Designing a minibinder against an S18 acetyltransferase

The surface this binder covers combines exposed hydrophobic side chains, acidic strand residues and aromatic loops, with a charged helix at one edge. It belongs to ribosomal protein S18-alanine N-acetyltransferase from Cellulosilyticum. All structures and outcomes here come from computation, not from experiment.

Target: MAIVRTMTKADIEAVYDLECRSFSVPWSLDSLKKEIENKLAYYVVVEEDGAVAGYGGLWGVLGEGEVINIAVAIDYRGKGYGQLIMESLLDYSKEQGFERITLEVRYSNEVAKKLYIKNGFHQIAVRKNYYQKPTEDAIIMAYEVSK

Starting binder, 69 residues: MKKEITEMLKKMNNGERIELMIELTEIVEEMREANKGGDPEFQKEIDEAKRFTLMVLAEYRYVKANIGN

Co-folded model of the target and the binder:
Amino acid sequence: MAIVRTMTKADIEAVYDLECRSFSVPWSLDSLKKEIENKLAYYVVVEEDGAVAGYGGLWGVLGEGEVINIAVAIDYRGKGYGQLIMESLLDYSKEQGFERITLEVRYSNEVAKKLYIKNGFHQIAVRKNYYQKPTEDAIIMAYEVSK
Amino acid sequence: MKKEITEMLKKMNNGERIELMIELTEIVEEMREANKGGDPEFQKEIDEAKRFTLMVLAEYRYVKANIGN
């Protein structure tokens, strides 16, 4: 049975491991420790049978949400966990009264783009050569929060 | 101005970036509280401060994606 819950300090080691496997420029362990104490941030984990299967979070700044990361461990992909994380972030954003949520995604990441489009995000811009390792354009996407 | 903000952020660690964003946010919130009377000239200053804060957030995301810690 999988649940989505607020990330705590006890999750940091598992999240760090997932971060390193998921991103070309991962957060350091020290940065994750500081991030969990960040009052602008909202982070959740997906826990399946006591194991962290994925995580995601956003910053809320002056009515704007910015998705920081969403990652699902490769062994847990295909179970709808990315969707569960996205739903939690959107629910939080509605509760907070955000006007809009934005994110960046690699141009080539079709799986993530489909997830975001399914959840109501739309492309608003392209930033050339935004990502490194390897160099790649970013698609900037936004979700307009309904109230 | 984006380049200058990006270069400033690159010199910071993540804790410093977090504190900067909190401080910028708090400044705008204090301005909003001070403008309960709705002075339209002061509202313009509030709107510009918000725009600047959101621009810094966008550059933080760029730095995080490419520089890390």

The binder's second and third helices lie across the target's W59, V61 and L62, and the third continues past E66 and E104 to Y130.

1. What does T53V do in the binder's third helix? Predicted binding stays about the same. Valine rests on the target's L62 just as threonine does, so the hydroxyl seems unimportant. T53 stays.

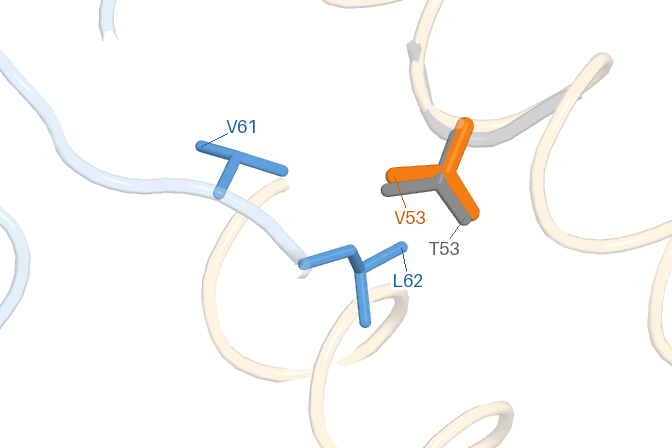
T53V beside the target's V61 and L62, with the old side chain gray, the new one orange and target residues blue. Dashes in these pictures mark polar contacts in a single prediction; the discussion ignores those that don't recur across predictions.

2. How does R61K fare, further along that helix? It is predicted to bind better and becomes the running best. Lysine keeps arginine's salt bridges to the target's E66 and E104 and its hydrogen bond to the V67 backbone. It loses hydrogen bonds to I68 and Y130 but adds packing against E104. The slimmer side chain may fit this acidic site more easily, though new contacts from the binder's N14 and K50 could also contribute.

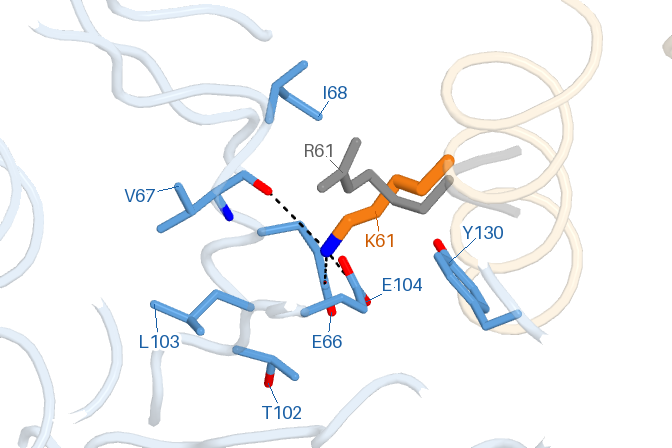
R61K among the target's E66, V67, I68, E104 and Y130.

3. What follows from R32K, K64V and N66V together? The design is predicted to bind worse, and all three are dropped. Position 32 hardly reaches the target to begin with. V64 loses lysine's contact with the target's W27 and hydrogen bond to its N69, while V66 cannot make asparagine's bonds to the Y130 and Q132 backbone. These losses are plausible causes, but neither is tested alone.

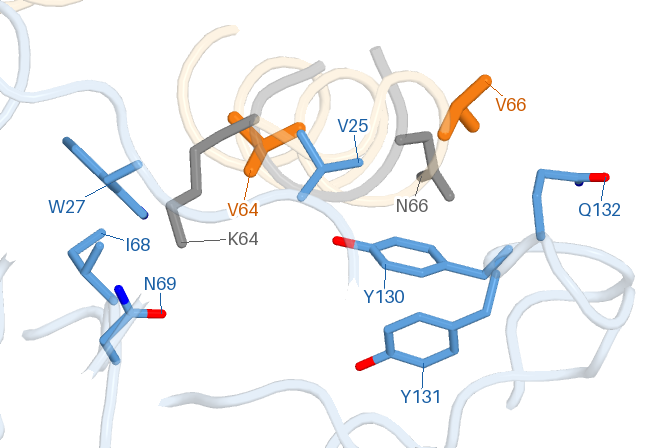
K64V and N66V near the target's W27, N69, Y130 and Q132.

4. Does I67V, near the end of the third helix, matter? The prediction is essentially unchanged, and I67 remains. Either side chain only grazes the target's V25, so there is probably little to lose by removing a methyl group.

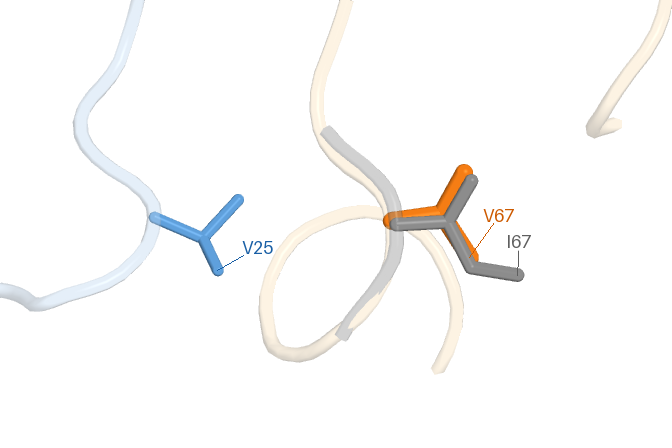
I67V next to the target's V25.

5. What about E26R, V28E and Y62Q? This combination is predicted to bind far worse and is discarded. R26 loses the salt bridge to the target's K39, and E28 sets a charge against its hydrophobic L62. Q62 hydrogen-bonds to the target's R127 and Y130 but lacks the ring that lay against them. Any of these could be costly.

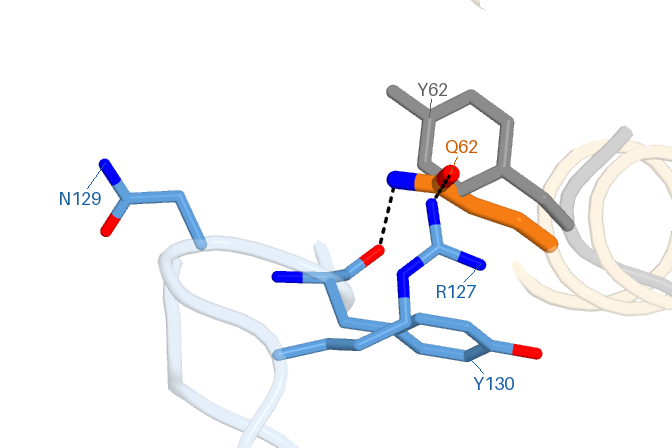
Y62Q with the target's R127 and Y130.

6. Where do N14H, K61R and G68F lead? Predicted binding holds about level, and the running best stands. H14 reaches beyond the target's S31 to W27 and W59 and hydrogen-bonds to E35, while F68 rests on the target's V25. R61 keeps both salt bridges, but it reverses round 2 and may offset gains from the other substitutions.

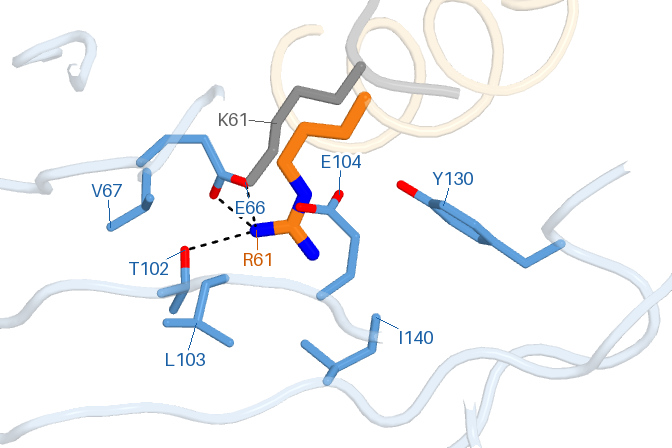
K61R near the target's E66, T102, E104 and Y130.

7. What is the effect of Y60D in the third helix? Far worse binding is predicted, so Y60 stays. Tyrosine lies against the target's W59, whereas aspartate scarcely reaches it. The binder shifts, and its K50 and L54 lose contacts too. Trading a large ring for a short, charged group probably removes support for the whole helix.

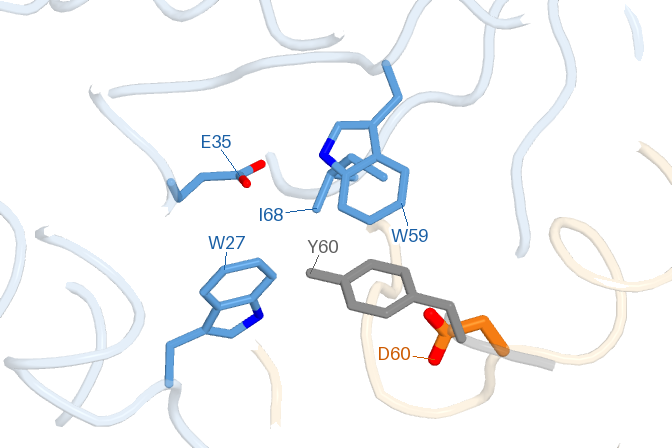
Y60D near the target's W27, E35, W59 and I68.

8. How does the second helix take T25V? The computed result is about the same, and T25 is retained. Both residues touch the target's L62, which, as in round 1, seems to accept either of these similar shapes.

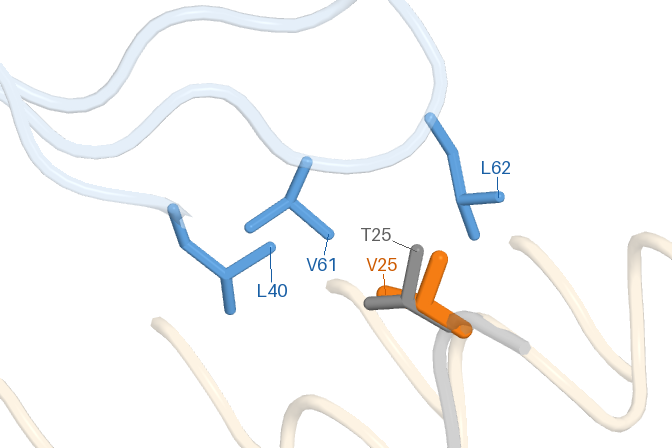
T25V beside the target's L40, V61 and L62.

9. What happens with K61I? The design is predicted to bind about as well, and K61 stays. Isoleucine gives up the salt bridges to the target's E66 and E104 but still packs against E66 and I68. Charge therefore appears dispensable here, perhaps because the bridges only just repay the cost of stripping water from charged groups.

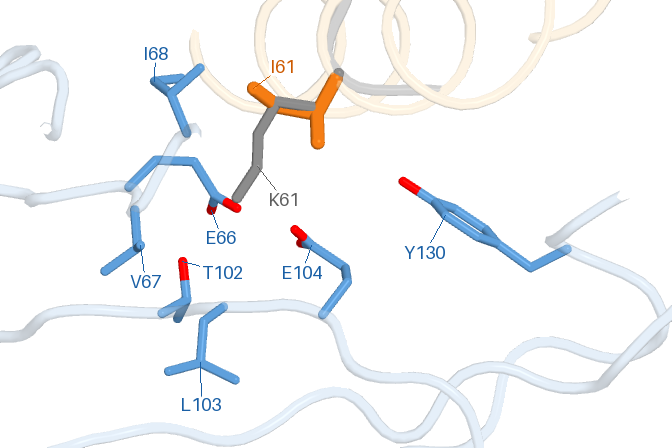
K61I among the target's E66, I68 and E104.

10. And E26R, E59K and K61Y together? They are predicted to bind far worse and are set aside. R26 and K59 lose their salt bridges and put positive charges where the target offers K39 and R127. Y61 also loses its bridges, keeping contact with the target's E66 and I68. Since isoleucine is tolerated at 61, the charge reversals are likelier culprits, although tyrosine's bulk may contribute.

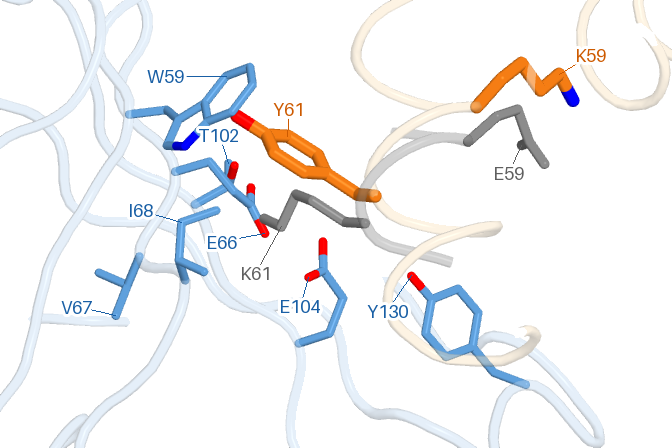
K61Y and E59K, with the target's W59, E66, I68, E104 and Y130.

11. What comes of N14Q in the second helix? It is predicted to bind better, giving a new running best. Asparagine contacts only the target's S31. Glutamine, one carbon longer, also touches W27 and K34 and hydrogen-bonds to E35. That extra reach probably helps, and the binder's M21, K64 and A65 gain packing as well.

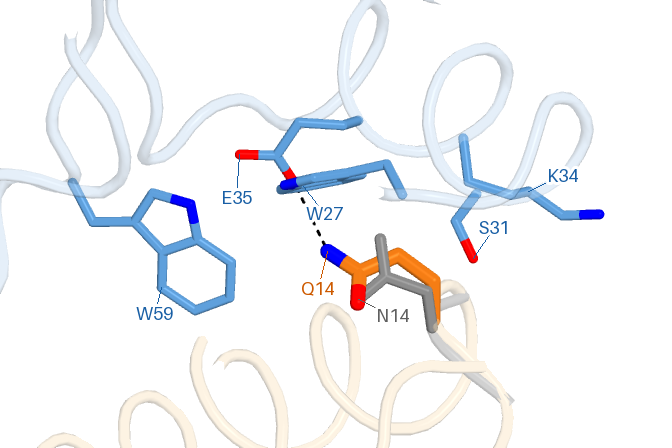
N14Q with the target's W27, S31, K34 and E35.

12. Does K50R in the third helix change things? Predicted binding barely moves, so K50 remains. Arginine keeps lysine's packing and hydrogen bond to the target's L62 and adds salt bridges to E64 and E99. The binder's L54 and K61 lose some packing, which may cancel any benefit.

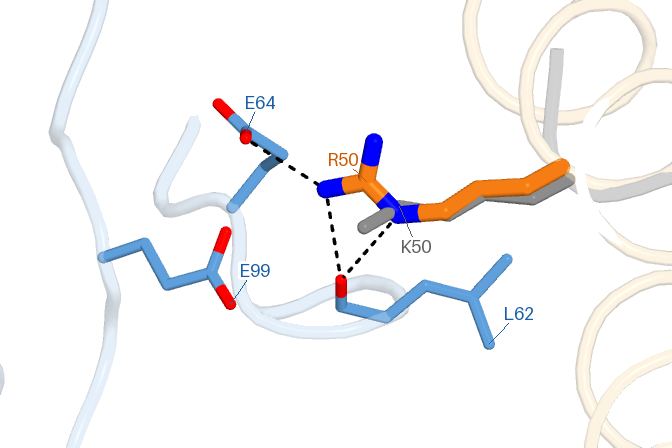
R50 from the K50R substitution near the target's L62, E64 and E99.

13. How do T6V, T25V and I67V fare as a group? The design is predicted to bind better, and all three enter the running best. Position 6, in the first helix, makes no lasting target contact. As before, position 25 touches the target's L62 and position 67 grazes its V25. The binder's M21 newly meets the target's L40, but the contacts hardly explain the gain. T25V and I67V were each neutral earlier and T6V is never tried alone, so none can take the credit.

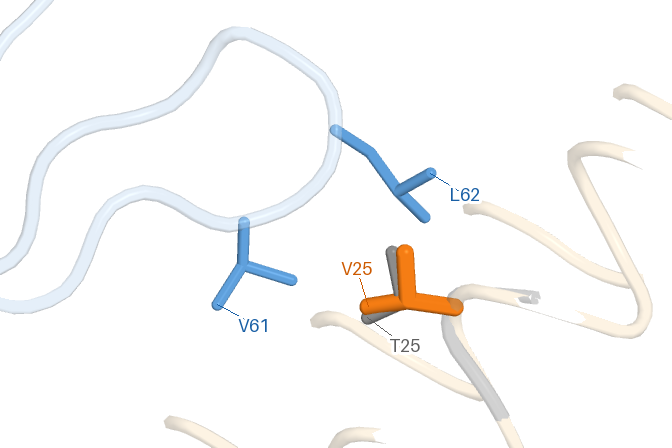
T25V beside the target's V61 and L62.

14. What do V28L, L57E and Y62A bring? Far worse binding is predicted, with no reliable placement of the binder, and they are dropped. Beforehand, V28 touches the target's L62, L57 covers its W59, V61 and E66, and Y62 lies against its Y130. A glutamate facing hydrophobic and acidic neighbours looks unfavorable, as does removing the ring, but the new contacts are unknown.

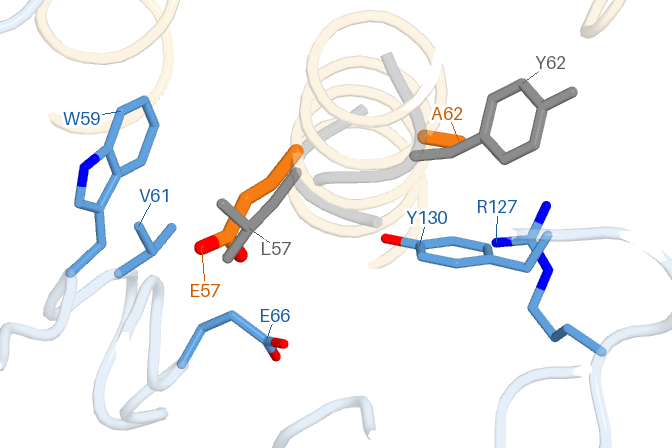
L57E and Y62A, with the target's W59, V61, E66, R127 and Y130.

15. What does A65Q do, late in the third helix? Predicted binding is much the same, and A65 stays. Alanine only brushes the target's Y130 and Y131, whereas glutamine packs against both. Added contact at this edge seems to be worth little.

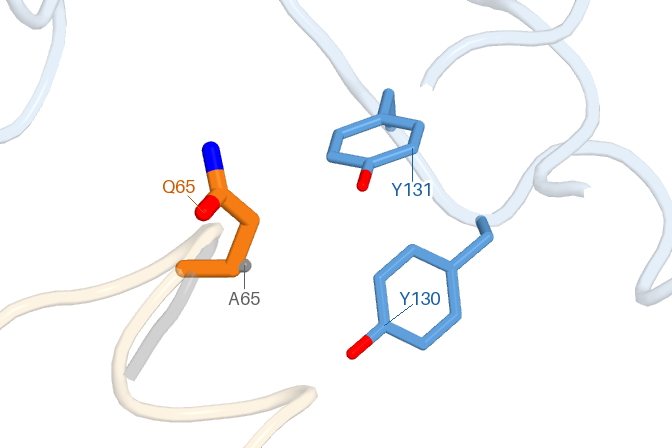
A65Q beside the target's Y130 and Y131.

16. What results from L54Q, N66A and N69D? The set is predicted to bind worse and is not kept. Q54 trades leucine's packing on the target's V61 and E64 for a hydrogen bond to the V61 backbone. A66 loses the bonds to the target's Y130 and Q132, echoing round 3. D69, at the binder's tip, adds contact with the target's S28 and S31. The losses may outweigh this, though no substitution is isolated.

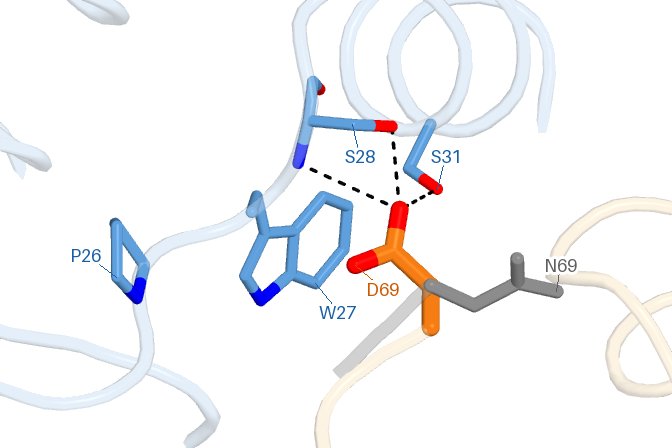
N69D near the target's W27, S28 and S31.

The best design is the one from round 13, carrying T6V, N14Q, T25V, R61K and I67V. It is predicted to bind far better than the start, with a confidently modelled interface.

Final binder: MKKEIVEMLKKMNQGERIELMIELVEIVEEMREANKGGDPEFQKEIDEAKRFTLMVLAEYKYVKANVGN

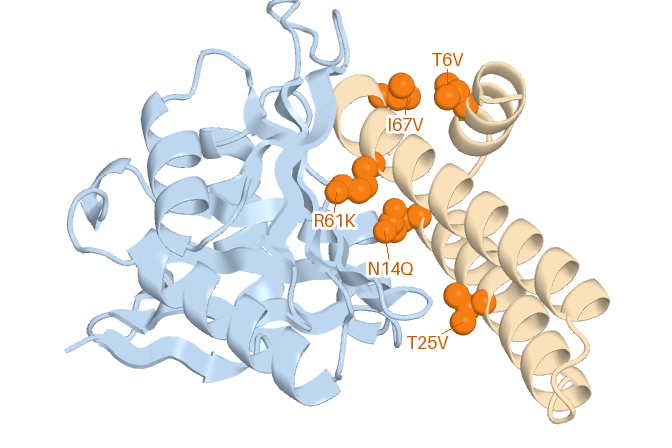
The final complex, with the target pale blue, the binder pale orange and side chains that differ from the start as orange spheres.

The predictions favor hydrophobic cover over the target's L40, W59, V61 and L62, supplied by the binder's I18, M21, I22, L54, L57 and Y60. The evidence is clearest for Y60, where aspartate is very costly. Threonine or valine serves at binder positions 25 and 53. Position 14 favors glutamine, long enough to reach the target's E35. Position 61, facing the target's E66 and E104, favors lysine over arginine, with isoleucine about as good.

Grouped substitutions suggest, less firmly, keeping the binder's E26 and E59 opposite the target's K39 and R127, its Y62 and N66 along the Y130 loop, and its K64 against the target's W27. The predictions argue against reversing those acidic charges, placing charged groups on the hydrophobic patch, or assuming that extra contacts at the rim will help.